# Antibody variants against a Crp-like helix-turn-helix protein

The target is a Crp-like helix-turn-helix protein from Rhizobiaceae: MTRFAMTETALIERLRSLKSKPEMTINLVDIFGPLAALNFSQDEAGAVLRALEQDGIISFTTGNRIRINKPLPA

Starting antibody Fv, with VH and VL each numbered sequentially: VH: EVQLVQSGAEVKKPGESLKISCKGSGYTSTIPAFGWVRQMPGKGLEWMGMIDFGFDDIRYSPSFQGQVTISADKSITTAYLQWSSLKASDTAMYYCARLSQRITTRALGPWGQGTLVTVSS VL: DIVMTQTPLSSPVTLGQPASISCRSSQSLLSSDGNTYLSWLQQRPGQPPRLLIYKVSNRFSGVPDRFSGSGAGTDFTLKISRVEAEDVGVYYCMQLVQFPLTFGGGTKVEIK

A model of the two together, with the target as the first chain:
């Protein structure tokens, strides 16, 4: 599929592997590092995170972290 | 609200070049991805390819690889479809459409109004 | 390439009666991410295509609730519960699972 779609799938799978649930915060290092190991750049992962923020699923918080605000997309 | 406006109809002769455009508007935060679709007279829809400005991701259907060039100008949110040498068989309606790539909303739409290209000797 | 096959080719319908359009894919449209990327488009005479349904059953913004989609795997259906005059046109299914994106051959809905 498209590069964006592959990055989104990998990022959501990563958040699921961290057992992410509403009200949790996650350090961006725990997202960017594993995605980089799969050859997804920080810019690519960042674009997906901004899309999730636009949907209200996450928000960016202090300390280089995100907060999960809604259940992850299926 | 996302809207796509395409360049006007074209009447060309075989061997001439052509570049048609699709301008997007109504985007608030991310640069869009656009798909190009051909509809030959009286026929169905055919996927030609796509461009994602934000990822510099350009993909062609195998049937159109090497036959057309897809490009963009990010500064004016405009995608282009280009032929170096038109053939009579290129006579068709050409649509652009927004490609939503998200797992939540993956779809092709909204669509531009179309650009009719007529190539005749 | 994923081949999309639609039936019927033409569907004459009496106003106010239901219509049902079938789409079959040559392979499953269930992606590895657990989502099924099947869309329905409407093309009214002389107009560009219009997105009706995405991800099997989700109506796009502004699409009346008389349009509904269903199915799984390789078999999908678009239903119009009560056909109106404005529903005349050609309906296409399409898959967004893999490139190239592919469309069904179309089903013409017309009033008899």
């Amino acid at each position: 599929m498209t590069r964006f779609a592959m990055t989104e799938t990998a990022l959501i799978e990563r958040l699921r592997s961290l057992k992410s649930k509403p009200e949790m915060t996650i350090n961006l290092v725990d997202i960017f590092g594993p995605l980089a190991a799969l050859n997804f750049s920080q810019d690519e992962a960042g674009a997906v995170l901004r899309a999730l923020e636009q949907d209200g699923i996450i928000s960016f918080t202090t300390g280089n972290r995100i907060r999960i605000n809604k259940p992850l997309p299926a | 609200e996302v809207q796509l406006v395409q360049s006007g109809a074209e009447v060309k002769k075989p061997g001439e070049s052509l570049k048609i455009s699709c301008k997007g508007s109504g985007y608030t935060s991310t640069i869009p991805a656009f798909g190009w679709v051909r509809q030959m007279p009286g026929k169905g829809l055919e996927w030609m390819g796509m461009i994602d400005f934000g990822f510099d991701d350009i993909r062609y259907s195998p049937s159109f690889q090497g036959q057309v060039t897809i490009s963009a100008d990010k500064s004016i949110t405009t995608a282009y479809l280009q032929w170096s040498s038109l053939k009579a068989s290129d006579t068709a309606m050409y649509y652009c459409a927004r490609l939503s790539q998200r797992i939540t909303t993956r779809a092709l739409g909204p669509w531009g109004q179309g650009t009719l290209v007529t190539v005749s000797s | 390439d994923i081949v999309m096959t639609q039936t019927p080719l033409s569907s004459p319908v009496t106003l106010g009666q239901p219509a049902s359009i079938s789409c079959r894919s040559s392979q499953s449209l269930l992606s590895s991410d657990g989502n099924t990327y099947l869309s329905w488009l409407q093309q009214r005479p002389g107009q560009p295509p219009r997105l009706l349904i995405y991800k099997v059953s989700n109506r796009f913004s502004g699409v009346p609730d008389r349009f509904s989609g269903s199915g799984a795997g390789t078999d999908f259906t678009l239903k119009i519960s009560r056909v109106e005059a404005e529903d005349v046109g050609v309906y296409y299914c399409m898959q967004l699972v893999q490139f190239p994106l592919t469309f069904g051959g179309g089903t013409k809905v017309e009033i008899k």

All structures and effects on binding are computed predictions that have not been tested by experiment.

## Variant 1

What happens with S to A at VH position 29 and F to E at VL position 99?

The variant ranks far worse than its parent, the starting design. In the parent, VH S29 hydrogen-bonds to target Q54, and VL F99 rests against target M1 and T2. The variant cannot be placed reliably on the target, and the effects of losing the hydroxyl and the ring cannot be separated.

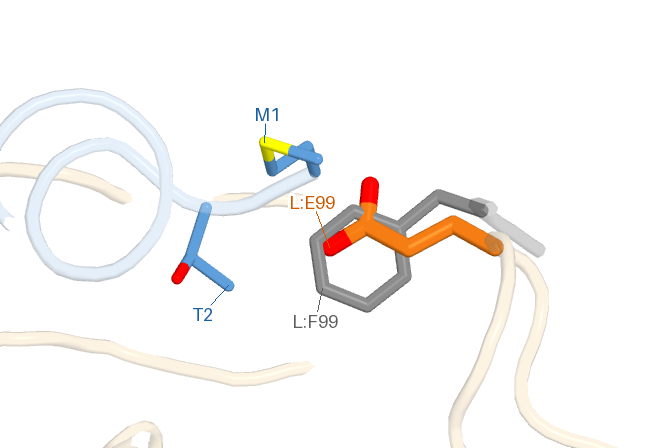
F to E at VL position 99 beside target M1 and T2, with the old side chain gray, the new one orange and target residues blue. Here and below, any dashes link polar atoms that lie close in one sampled model; the text goes by what most predictions agree on, which may be fewer bonds.

## Variant 2

How does L to E at VL position 101 fare?

It ranks far lower, with no dependable binding pose. The leucine only grazes target M1, so the cost may come from bringing a charge near that nonpolar side chain.

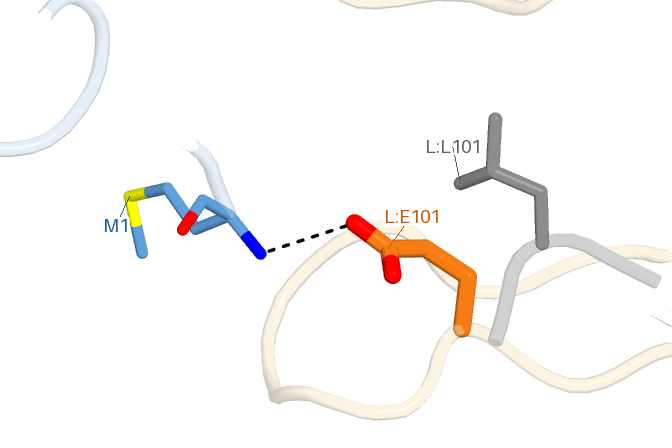
L to E at VL position 101, with target M1.

## Variant 3

What does D to E at VH position 57 do?

The modelled interface improves, and this variant becomes the parent. Glutamate keeps this CDR-H2 residue's hydrogen bond to the backbone of target R3 and adds packing against target T2 and R3. Its extra methylene probably gives a closer fit, although VH I103 loses contact with target I12 and P73.

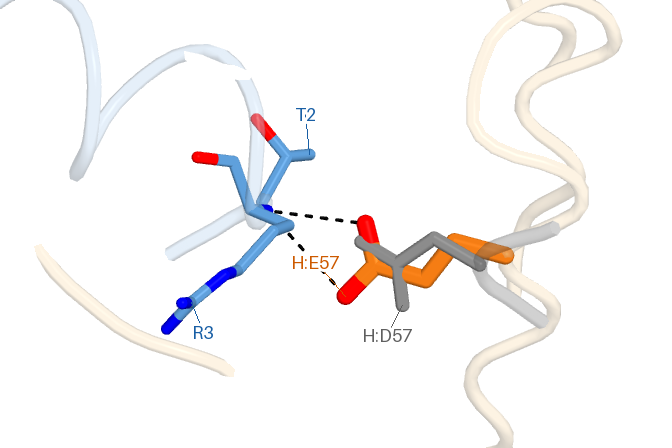
D to E at VH position 57, with target T2 and R3.

## Variant 4

Where does V to T at VL position 97 rank?

It ranks lower than the parent. Both residues only brush target M1, but VH R106 loses its packing against that methionine. The new hydroxyl may unsettle the surroundings of M1.

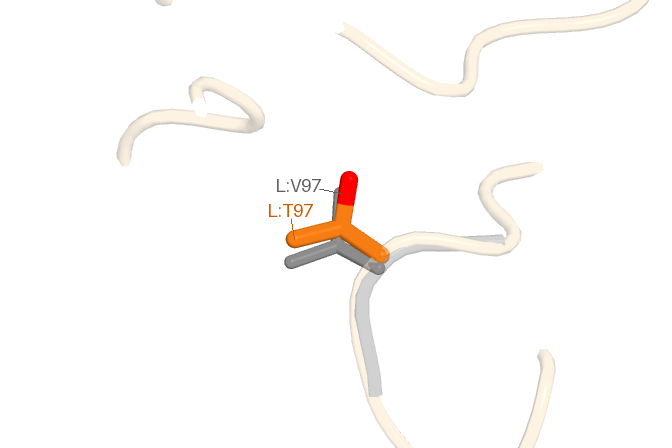
V to T at VL position 97, with the parent overlaid on the new pose.

## Variant 5

What follows from Q to L at VH position 101 with L to K at VL position 96?

The pair ranks far worse and yields no trustworthy pose. In the parent, VH Q101 hydrogen-bonds to target T2 and lies against T2 and F4, while VL L96 skims target M1. Leucine's side chain cannot form that bond, and lysine adds a charge, so either mutation could be responsible.

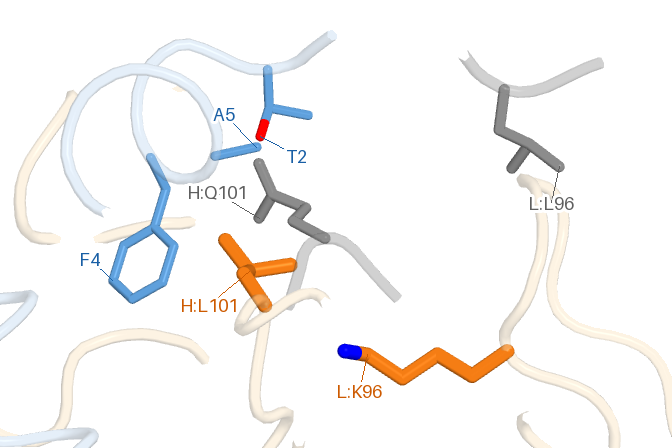
Q to L at VH position 101 and L to K at VL position 96, with target T2, F4 and A5.

## Variant 6

How does the design respond to E to N at VH position 57?

It ranks far lower, and its placement becomes uncertain. Glutamate fits against target T2 and R3 and bonds to the R3 backbone. Since the similarly sized aspartate also makes that bond, asparagine's result suggests that the negative charge matters.

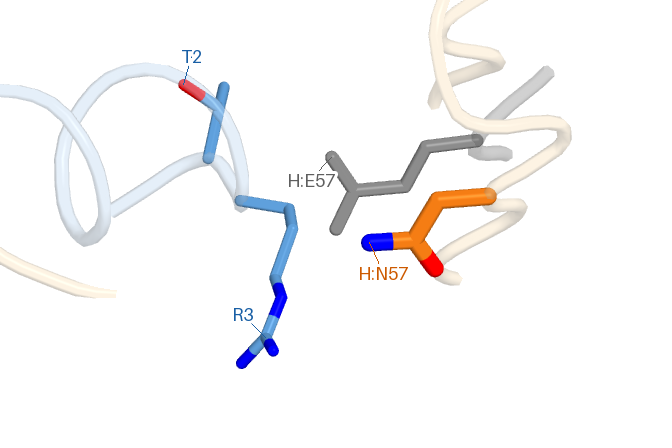
E to N at VH position 57, with target T2 and R3.

## Variant 7

What is the effect of F to D at VL position 99?

The variant ranks far worse, and no reliable pose emerges. A short, charged side chain is probably a poor substitute for the ring covering target M1 and T2, a reading consistent with the glutamate in variant 1.

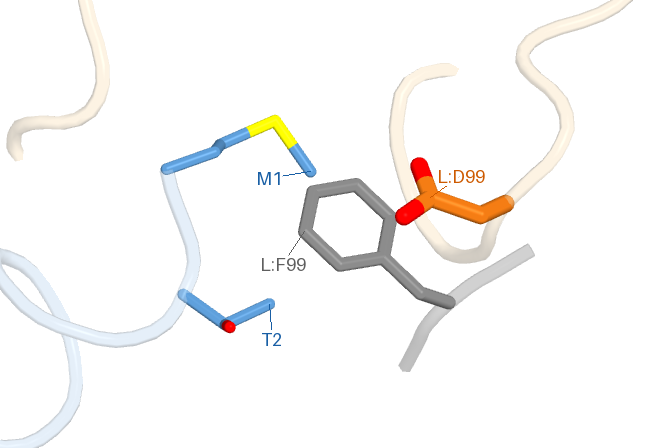
F to D at VL position 99, with target M1 and T2.

## Variant 8

What happens when F to V at VH position 55 joins R to H at VH position 102?

The modelled interface deteriorates and the pose shifts. Valine keeps the ring's contacts with target R3 and E44 but loses F4 and A47. Histidine contacts target F4, A51 and L52 and hydrogen-bonds to D55, but arginine's salt bridges to target E8 and D55 disappear.

Elsewhere, VH R98 gains a salt bridge to target D55, while VH R106 and VL F99 let go of target M1. The gains apparently fall short of the losses, though neither mutation can be singled out.

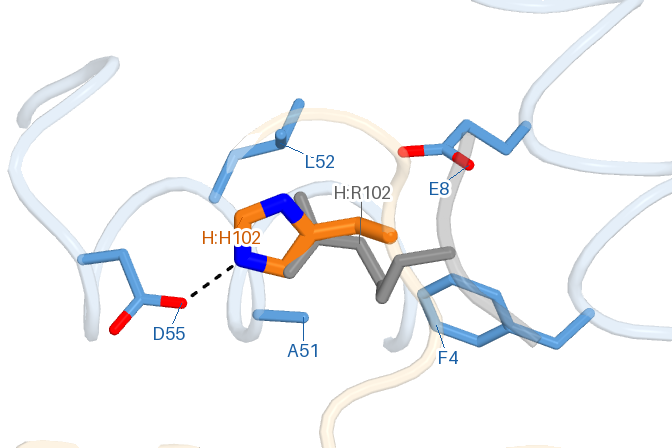
R to H at VH position 102, with target F4, E8, A51, L52 and D55.

## Variant 9

How do S to F at VH position 29 and D to S at VL position 33 fare together?

They rank lower than the parent. The hydrogen bond from VH S29 to target Q54 goes, as do the faint contacts of VL D33 with target T9 and A74. Neither replacement engages the target consistently, and target M1 loses packing from VH R106 and VL F99. Either mutation may contribute.

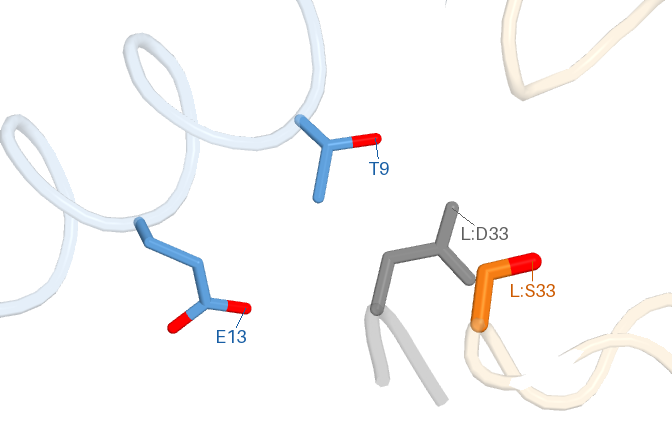
D to S at VL position 33, with target T9 and E13.

## Variant 10

What comes of F to I at VH position 55 with N to L at VL position 35?

This variant ranks far worse and cannot be positioned with confidence. The parent's VH F55 spans target R3, F4, E44 and A47, whereas VL N35 hardly reaches target A74. Losing the broad ring is a plausible cause, but again that mutation has a partner.

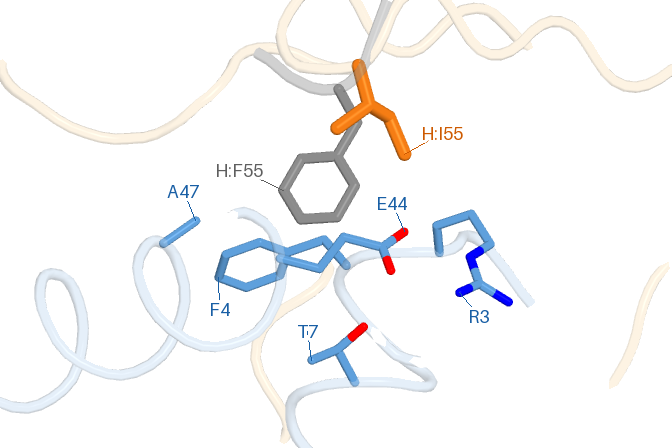
F to I at VH position 55, with target R3, F4, T7, E44 and A47.

## Variant 11

Where does D to N at VL position 33 rank?

It ranks lower. A marginal contact with target A74 remains and one with target T9 disappears, too small a change to explain the result.

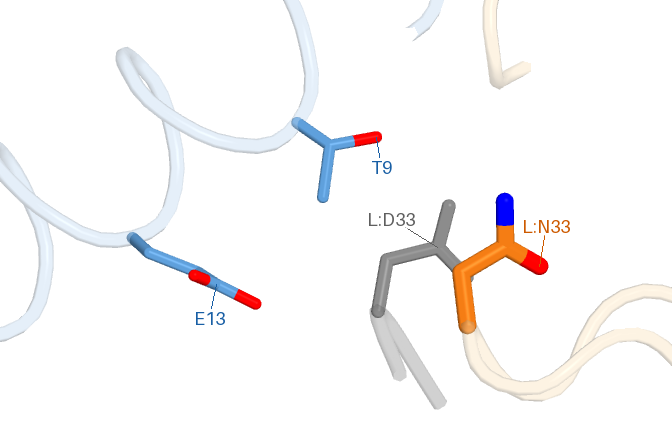
D to N at VL position 33, with target T9 and E13.

## Variant 12

What does I to N at VH position 103 do?

The modelled interface deteriorates. Asparagine keeps the backbone hydrogen bond and packing with target E8, and even adds a hydrogen bond to target T9. That bond may not repay the cost of removing water from a polar amide.

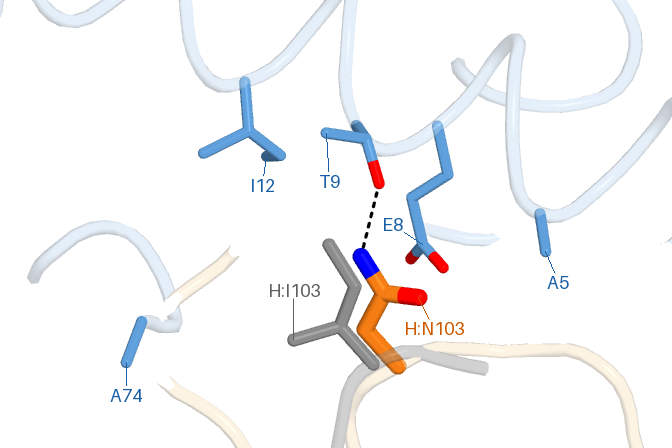
I to N at VH position 103, with target A5, E8, T9, I12 and A74.

## Variant 13

How does L to I at VL position 96 compare with the parent?

It ranks worse. The light touch on target M1 is lost, although VH I103 regains contact with target P73. Because the two residues are isomers, shape seems to matter here.

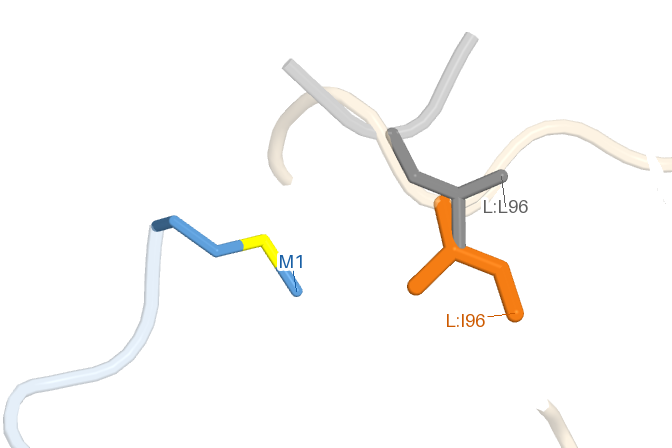
L to I at VL position 96, with target M1.

## Variant 14

What happens with L to R at both VH position 99 and VL position 96?

The design ranks far lower and has no well-defined pose. The VH leucine sits at the edge of target T2, and the VL leucine at the edge of target M1. Long, charged side chains may crowd this area, but the share of each is unknown.

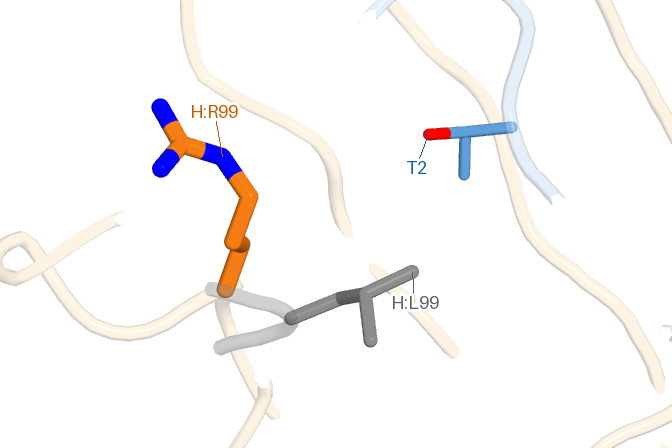
L to R at VH position 99 near target T2, with the variant overlaid on the parent's pose.

## Variant 15

What is the effect of L to N at VH position 99?

The modelled interface deteriorates. The slight contact with target T2 vanishes, VH Q101 loses its bond to T2 and its packing on target F4, and VH R106 leaves target M1. The leucine probably helps hold its CDR-H3 neighbours in place.

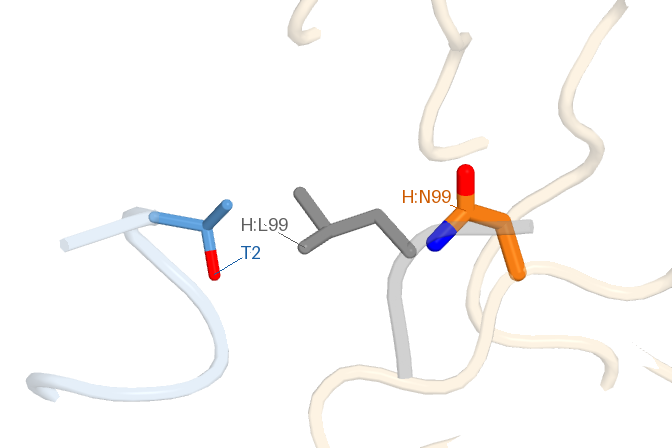
L to N at VH position 99, with target T2.

## Variant 16

How does F to L at VL position 99 fare?

It ranks higher and becomes the parent, retaining VH E57. Leucine stays against target M1 but gives up target T2. Given the acidic replacements, nonpolar character seems important here, though the contacts do not explain why leucine outranks phenylalanine.

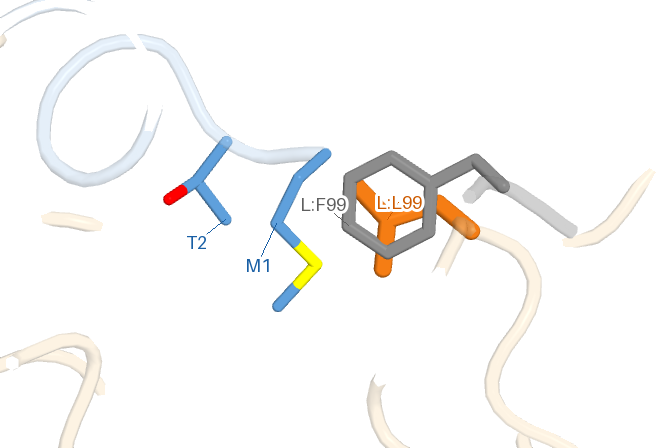
F to L at VL position 99, with target M1 and T2.

## Variant 17

What follows from I to D at VH position 31 with F to P at VH position 53?

The modelled interface improves, and both mutations are kept. Neither position holds a lasting contact with the target, before or after. However, VH T28 gains packing and a hydrogen bond with target Q54, and VH T30 gains packing against target R50. One or both mutations may help by repositioning CDR-H1.

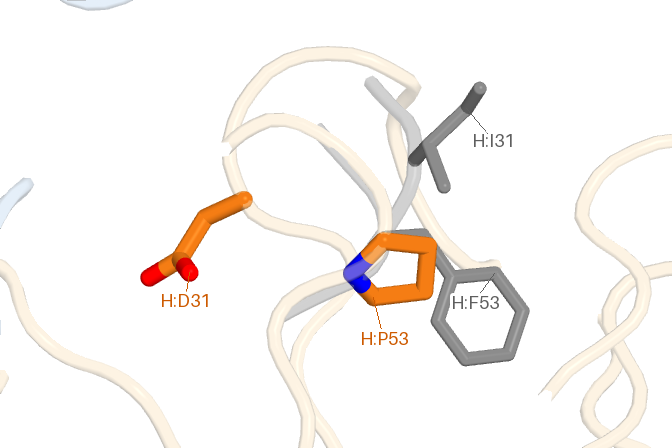
I to D at VH position 31 and F to P at VH position 53, with the parent overlaid on the new pose.

## The resulting design

Variant 17 is the best overall and ranks far better than the start, with a confidently predicted interface. It carries VH D31, P53 and E57, and VL L99.

Its sequence is: VH: EVQLVQSGAEVKKPGESLKISCKGSGYTSTDPAFGWVRQMPGKGLEWMGMIDPGFDEIRYSPSFQGQVTISADKSITTAYLQWSSLKASDTAMYYCARLSQRITTRALGPWGQGTLVTVSS VL: DIVMTQTPLSSPVTLGQPASISCRSSQSLLSSDGNTYLSWLQQRPGQPPRLLIYKVSNRFSGVPDRFSGSGAGTDFTLKISRVEAEDVGVYYCMQLVQLPLTFGGGTKVEIK

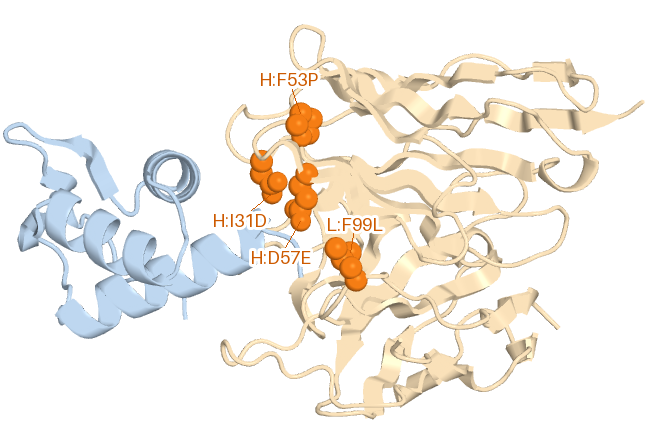
The whole final complex, with the target pale blue, the binder pale orange and side chains that differ from the start as orange spheres.

## What this target wants from a binder

Around target M1, T2 and R3, the predictions favor close packing alongside hydrogen bonds. Glutamate is preferred at VH position 57 and leucine at VL position 99. VH R59 and Q101 supply further hydrogen bonds, and VH M50 and R106 add packing.

Along the target's helices, the favored design keeps aromatic VH F55 against target F4, E44 and A47, positive VH R102 bridging target E8 and D55, and nonpolar VH I103 against E8. VH T28 and T30 hydrogen-bond to target Q54. The evidence for VH F55, Q101 and R102 comes from paired mutations, and that for VH T28, T30, M50, R59 and R106 from contacts alone.

The predictions disfavor neutral amides at VH positions 57 and 103 and VL position 33. They also disfavor charged or polar replacements at VH position 99 and VL positions 96, 97, 99 and 101, where nonpolar side chains are preferred even when they scarcely meet the target.